The target is a DUF86 domain-containing protein, or possibly one domain of it. The site is a mostly helical surface with adjoining loops, mixing hydrophobic and charged side chains.

Target sequence: MSRHTELRLLDMLDAIERIFSYAKGMRYNNFLTDRKTQDAIVRNIEIIGEAARGIPKTFRVDNPQIPWDEIIGMRNIIVHHYFGILLDVVWDIVKKELPKLKKQIKSIIKVN

Starting antibody Fv: VH: QVQLKESGPGLVAPSQSLSITCTVSGFSGWLSGDNWVRQPPGKGLEWLGMITATDIIFYNSALKSRLSISKDNSKSQVFLKMNSLHTDDTARYYCARRKGFALKYWGQGTTLTVSS VL: DIQMTQSPASLSASVGETVTITCRASGNVFKFLAWYQQKQGKSPQLLVYYADKLADGVPSRFSGSGSGTQYSLKINSLQPEDFGSYYCQHLFQRPATFGGGTKLEIK

Structure prediction before any mutation:
Amino acid sequence: MSRHTELRLLDMLDAIERIFSYAKGMRYNNFLTDRKTQDAIVRNIEIIGEAARGIPKTFRVDNPQIPWDEIIGMRNIIVHHYFGILLDVVWDIVKKELPKLKKQIKSIIKVN
Amino acid sequence: QVQLKESGPGLVAPSQSLSITCTVSGFSGWLSGDNWVRQPPGKGLEWLGMITATDIIFYNSALKSRLSISKDNSKSQVFLKMNSLHTDDTARYYCARRKGFALKYWGQGTTLTVSS
Amino acid sequence: DIQMTQSPASLSASVGETVTITCRASGNVFKFLAWYQQKQGKSPQLLVYYADKLADGVPSRFSGSGSGTQYSLKINSLQPEDFGSYYCQHLFQRPATFGGGTKLEIK
């Protein structure tokens, strides 16, 4: 694993940890009315997507357990979060998808 | 590979309640969520509701007062309950699992006939 | 709630023809729109997601397009297996409503 790839994986982990800090102890109904937290989470989801895009395609092909296309494309899904309907998707990302992604990234770094 | 299978009573009398079970197997990836859709004979698809991976539930506005969606993760099952049935509720009922922003995976559906 | 108006409700066409089916949303759905094919007696099958992306295994004679409130499904060079019903659905908001459907019949 190249130094460049390792740094992008660490960038993803850092952004995930920031999101978890922002959402700590928060319930869905509180999230719906907390625009500052929504904006902070969405910004860090974009950072995760940008970091993933910076990882070489050969590395991504070698690690198919990570949903690279979905992660890179997340920005298109959540760009309109202020319409309310997409907030349940952001919430699912935070509560279900990011914990799984964190474990996957840590496993890759541990092996290398 | 995600597989879904609906199981229901087939025939019920008017004014009674419907309970349909969807058994889901397999992993569908990011942004999954389980949806219920029905189709009356010779008619189009009608979205009934969904339950998200974080247990957020949404219903069809016109049917909300009669619908209940729940799940049992230990059995990999999603449930649809509909109260106060009438003959217009006769339809094929599907469960479908979302992937991203599309209903990617569909069950075969189960037919409900509401008749005395 | 966003309503989907799908047209035409029915369509007759010959093998080899090109057809277009349209959906109009009552509000902007920002390309969060899917198209489904349903053959007689079968479950719906996903054709297009994000307005213009083909699902895996869908022939390239199918294409989706549109943005805002206006979306289309185009089928080039119709084949015998393309006859059936077609539905659009928006997935931008909840409820995630379907269009009324289009029945495509062989002429």

Every structure and every effect on binding here is a computed estimate, and none has been measured. Numbering runs sequentially along each chain. Antibody residues are marked heavy or light, and unmarked residues belong to the target. Each variant is compared with the incumbent, the best design so far.

Heavy T52, in CDR-H2, only grazes D88 and D92. What does the swap T52H do?

Prediction: Binding is much weaker, and no reliable pose emerges. A histidine ring may be too bulky for this spot.

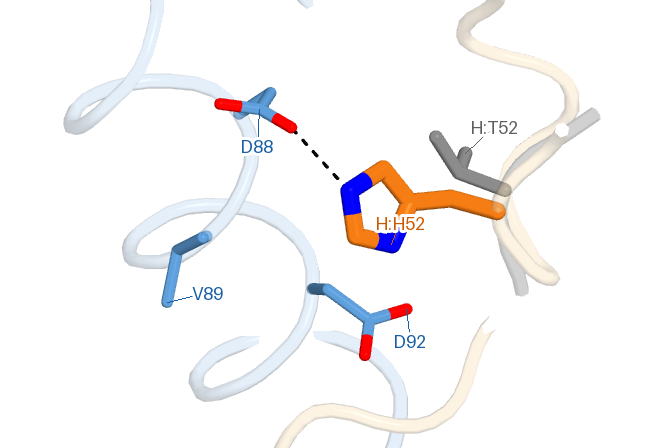
Heavy T52H near D88, V89 and D92, with the old side chain gray, the new one orange and target residues blue. These views use one predicted model apiece and draw its polar contacts as dashes; only those that persist from model to model count as bonds in the text.

Heavy I56 rests on Y28, and light F92 on H80, F83, I85 and L86. What if heavy I56S is paired with light F92L?

Prediction: The pair is expected to reduce affinity sharply. The complex has no dependable pose, and although both swaps trim hydrophobic surface, neither can be blamed alone.

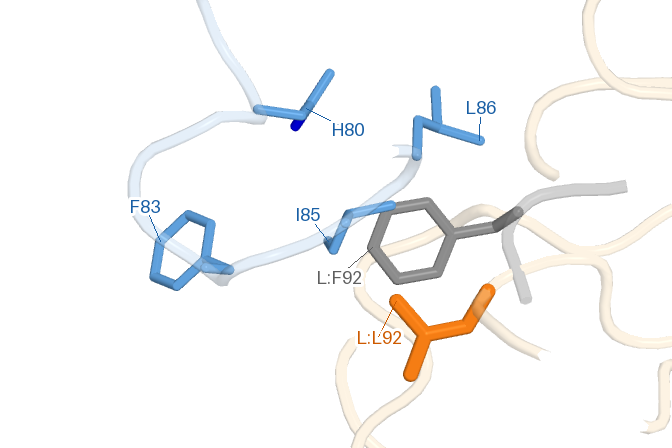
Light F92L beside H80, F83, I85 and L86.

Heavy W30, in CDR-H1, lies against P67, E70, I71, M74 and E97. How does heavy W30R fare alongside light F92W, at the H80–L86 patch?

Prediction: Computed binding falls steeply, leaving no trustworthy pose. Arginine may suit the partly hydrophobic patch poorly despite its glutamates, though the larger light-chain ring could also interfere.

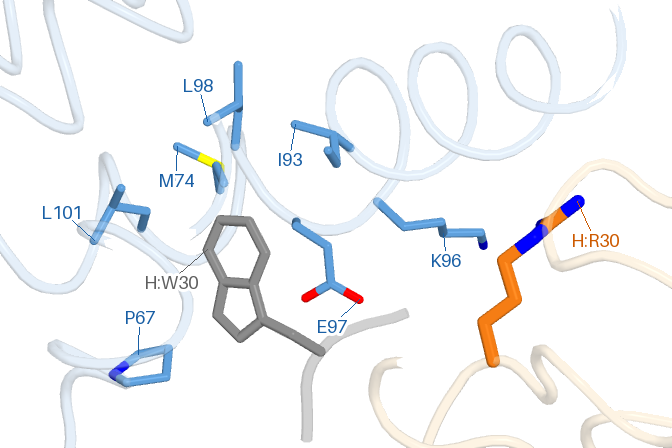
Heavy W30R, laid onto the earlier design's pose, near P67, M74, I93 and E97.

Heavy F101, in CDR-H3, covers I77 and V89, while light F30 meets H80 and F83. What follows from heavy F101S with light F30I?

Prediction: The modelled binding is weaker. The isoleucine keeps both partners, but the serine scarcely reaches I77, and heavy R98 loses its salt bridge to D92. Lost hydrophobic cover is a plausible cause, though not an isolated one.

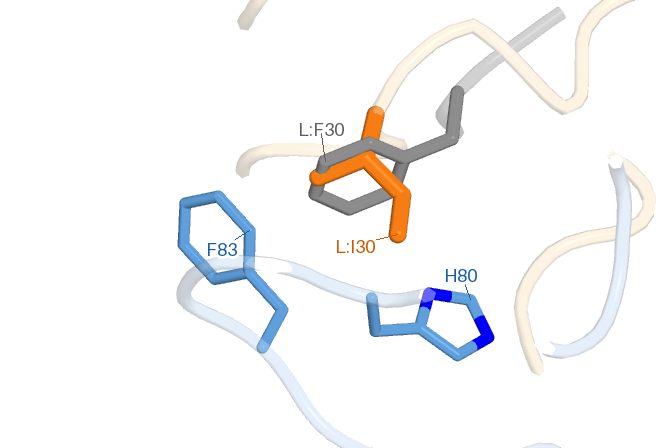
Light F30I beside H80 and F83.

Heavy G100, also in CDR-H3, has no steady target contact. What happens with G100M?

Prediction: This swap is expected to enhance affinity, and the variant becomes the incumbent. Methionine settles against E70 and M74, while heavy L31 gains M74 and heavy K99 gains E70. The flexible, nonpolar side chain probably fills space that glycine leaves empty.

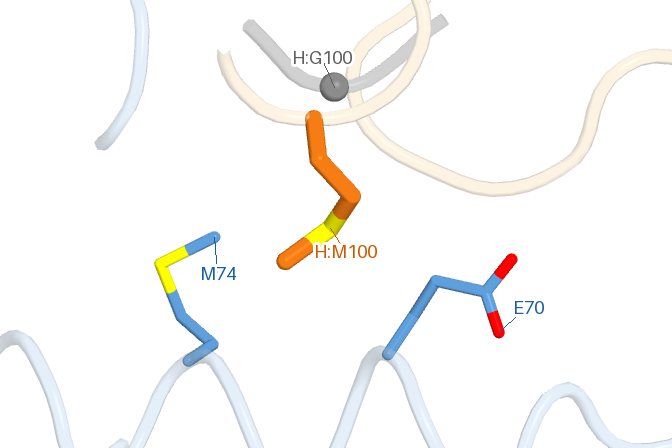
Heavy G100M beside E70 and M74.

Light R94, in CDR-L3, forms a salt bridge with D88. What comes of reversing its charge with R94E?

Prediction: Binding is reduced in the model. The glutamate touches I85 but sits close to the like-charged D88. Repulsion is the likely cost, even though heavy R98 now pairs with that aspartate.

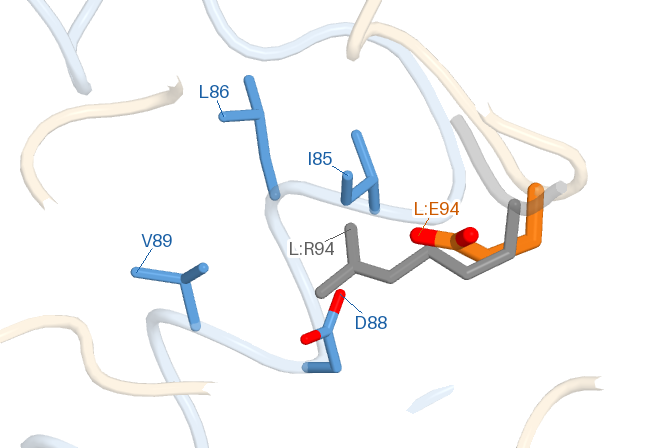
Light R94E near I85, L86, D88 and V89.

Heavy L31 contacts M74, V89 and I93, and its backbone hydrogen-bonds to E97. Heavy M100 lies on E70 and M74. What about heavy L31S with heavy M100G?

Prediction: A large loss of affinity is expected, with no credible pose. This variant is the starting design plus heavy L31S, and the start does dock, which suggests that leucine's hydrophobic packing matters.

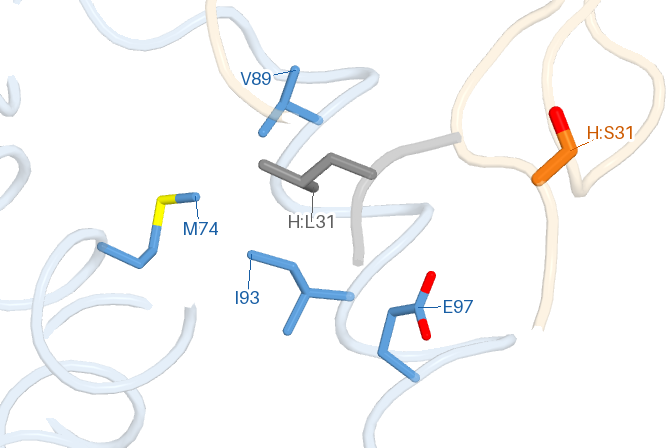
Heavy L31S, laid onto the earlier design's pose, near M74, V89, I93 and E97.

Heavy F58 leans on D88, the salt-bridge partner of light R94. Where do heavy F58M and light R94Y lead?

Prediction: Predicted binding is essentially unchanged, so the incumbent stays. Methionine makes no lasting contact, while tyrosine lies along G84, I85 and D88 and hydrogen-bonds to D88. A neutral donor can apparently stand in for the positive charge.

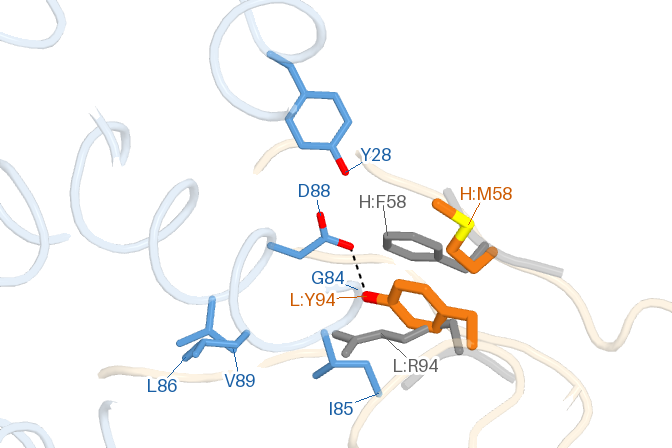
Light R94Y and heavy F58M near Y28, G84, I85 and D88.

Heavy T54 sits against W91, D92, K95 and K96, hydrogen-bonding to D92. Light F30 now touches H81. What is the effect of heavy T54S with light F30L?

Prediction: Expected affinity holds about level, and neither swap is kept. Serine gives up the packing but retains the hydrogen bonds, and leucine only brushes H81. The bonds to D92 may matter more than threonine's methyl group.

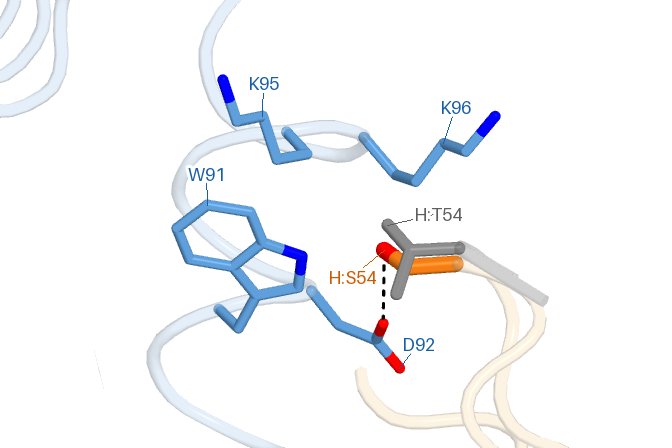
Heavy T54S beside W91, D92, K95 and K96.

Heavy F27 makes glancing contact with K100. What does an acid do here, in F27E?

Prediction: No real change in binding is computed, and the incumbent stands. The glutamate forms no steady contact, so a nearby opposite charge seems insufficient to secure a salt bridge.

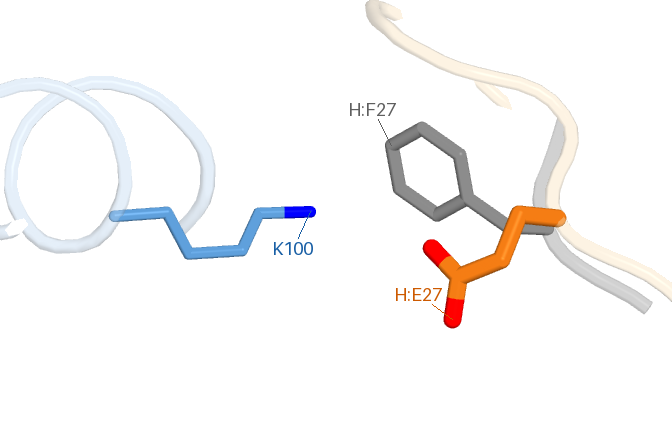
Heavy F27E near K100.

Heavy S32 lies just within reach of D92 and E97, and heavy F58 rests on D88. How do heavy S32D and heavy F58P do together?

Prediction: They are expected to reduce affinity. Aspartate skims D92, and proline has no steady contact. Since methionine also loses that contact without a net penalty, the added charge or proline's backbone constraint is the likelier culprit.

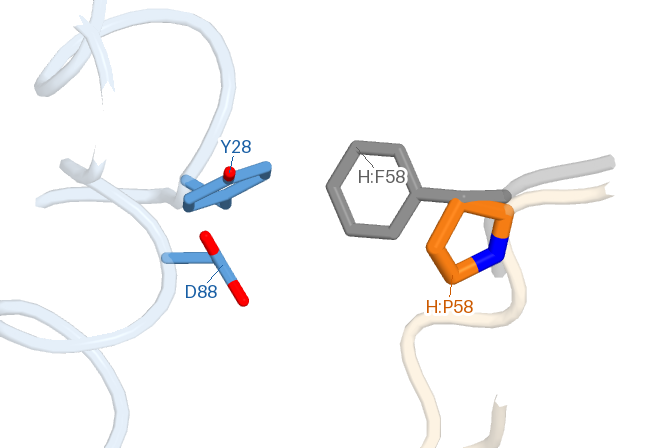
Heavy F58P near Y28 and D88.

Heavy T52 borders D88 and D92, and heavy T54 hydrogen-bonds to D92. What if lysines face these acids, through heavy T52K and T54K?

Prediction: Predicted binding is far weaker, and no pose is convincing. As with histidine at heavy 52, size may be the trouble. A lysine at heavy 54 would also lack the hydroxyl and lie near K95 and K96.

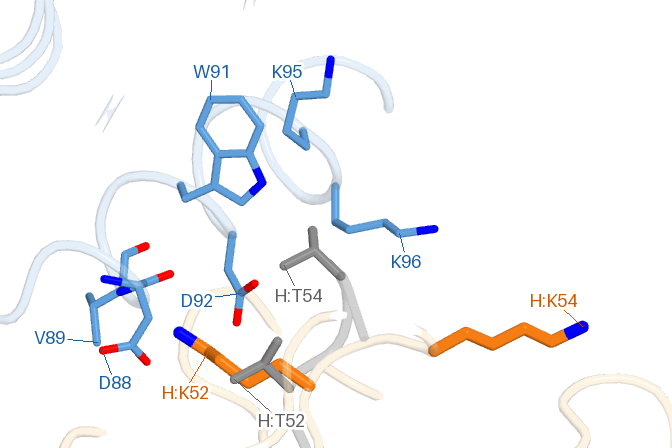
Heavy T54K and T52K, laid onto the earlier design's pose, near D88, D92, K95 and K96.

Heavy F101 now covers M74, I77 and V89, and light F32 meets I77 and H81. What results from heavy F101Q with light F32P?

Prediction: Modelled affinity drops greatly. Both new residues touch L86 in place of the old partners. Removing two aromatic rings from around I77 probably disrupts a hydrophobic patch that the chains share.

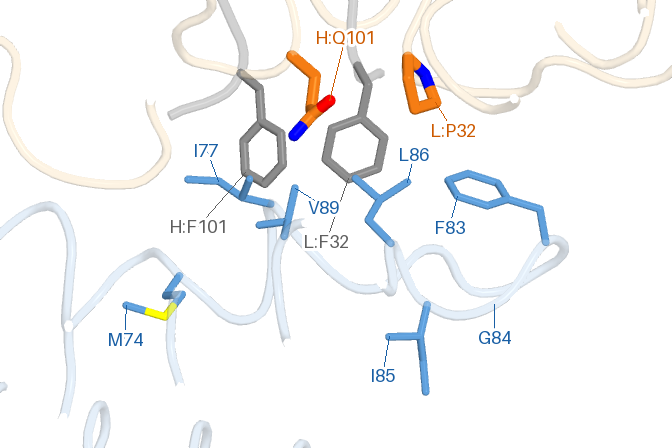
Heavy F101Q and light F32P near M74, I77, L86 and V89.

Heavy L31 nestles among M74, V89 and I93, while light Y50 rests on I77 and hydrogen-bonds to H81. How does heavy L31F combine with light Y50K?

Prediction: The computed binding is greatly reduced. Phenylalanine merely grazes D92 and E97, and lysine finds no steady partner. The ring may not fit where leucine does, but the lost tyrosine could matter as much.

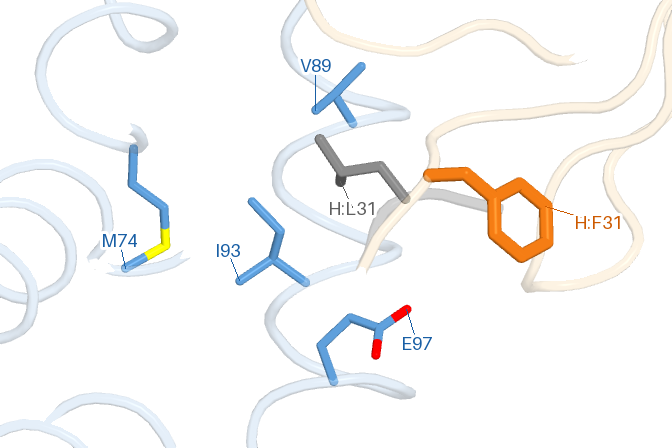
Heavy L31F near M74, V89, I93 and E97.

In the incumbent, heavy W30 contacts P67, I71, I93, E97, L98 and L101, while light F92 only skims I85 and L86. What do heavy W30F and light F92A bring?

Prediction: Predicted binding is improved, and both swaps enter the incumbent. Phenylalanine sits on P67, E70, M74 and E97, and alanine still skims I85 and L86. Heavy L31 gains packing on D92 and E97, and light F30 gains I85. Smaller side chains may let the loops seat better, but the credit cannot be divided.

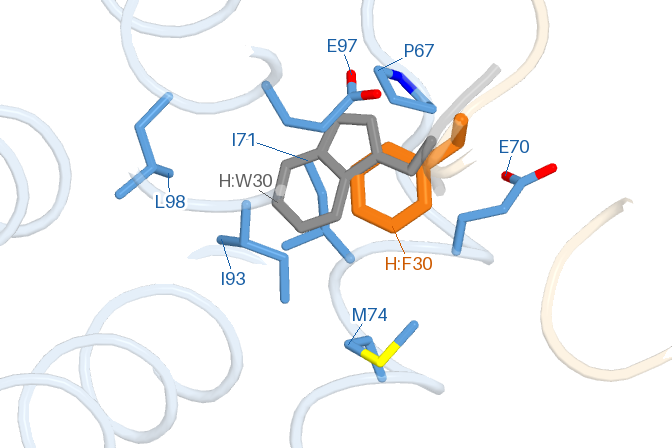
Heavy W30F near P67, E70, M74 and E97.

Heavy R98 forms a salt bridge with D92. What does R98H do?

Prediction: Affinity is expected to stay much the same, and arginine is retained. Histidine makes no steady contact, so this bridge appears dispensable, perhaps because heavy T54 also bonds to D92.

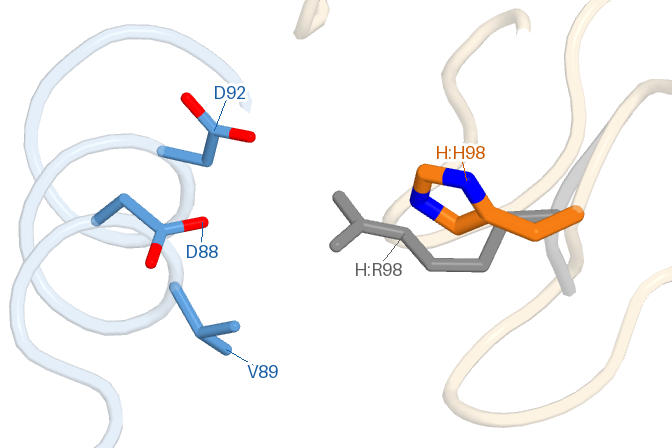
Heavy R98H near D88, V89 and D92.

Heavy A53 hardly reaches D92 and K96, and light Q93 hardly reaches I85. What happens with heavy A53L and light Q93Y?

Prediction: Predicted binding is stronger, making this the new incumbent. Leucine lies against D92, K96 and E97, with a backbone hydrogen bond to D92, and tyrosine rests on I85. Either or both may help by turning marginal contact into real packing.

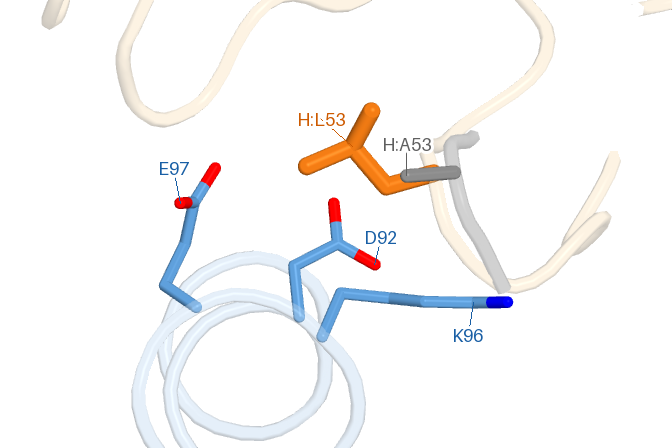
Heavy A53L beside D92, K96 and E97.

This variant is the best overall, carrying heavy W30F, A53L and G100M with light F92A and Q93Y. Its modelled interface is confident, and its predicted binding is far stronger than the start's.

Final design: VH: QVQLKESGPGLVAPSQSLSITCTVSGFSGFLSGDNWVRQPPGKGLEWLGMITLTDIIFYNSALKSRLSISKDNSKSQVFLKMNSLHTDDTARYYCARRKMFALKYWGQGTTLTVSS VL: DIQMTQSPASLSASVGETVTITCRASGNVFKFLAWYQQKQGKSPQLLVYYADKLADGVPSRFSGSGSGTQYSLKINSLQPEDFGSYYCQHLAYRPATFGGGTKLEIK

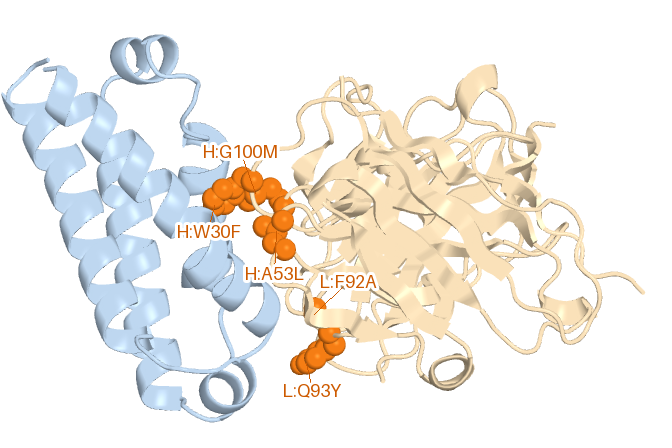
The final complex, with the target pale blue, the binder pale orange and side chains that differ from the start as orange spheres.

So what does this target want? The predictions favor hydrophobic cover: phenylalanine at heavy 30 and methionine at heavy 100 over E70 and M74, leucine at heavy 31 against V89 and I93, and aromatics at heavy 101, light 32 and light 50 around I77. The best design adds leucine at heavy 53 beside K96 and tyrosine at light 93 on I85, with only alanine at light 92. Several of these preferences rest on paired swaps.

For the target's acids, the predictions favor a small hydroxyl at heavy 54 for D92, and arginine or tyrosine at light 94 for D88. They argue against bulk at heavy 52, a negative charge facing D88, and polar replacements for the hydrophobic residues at heavy 30, 31 and 101.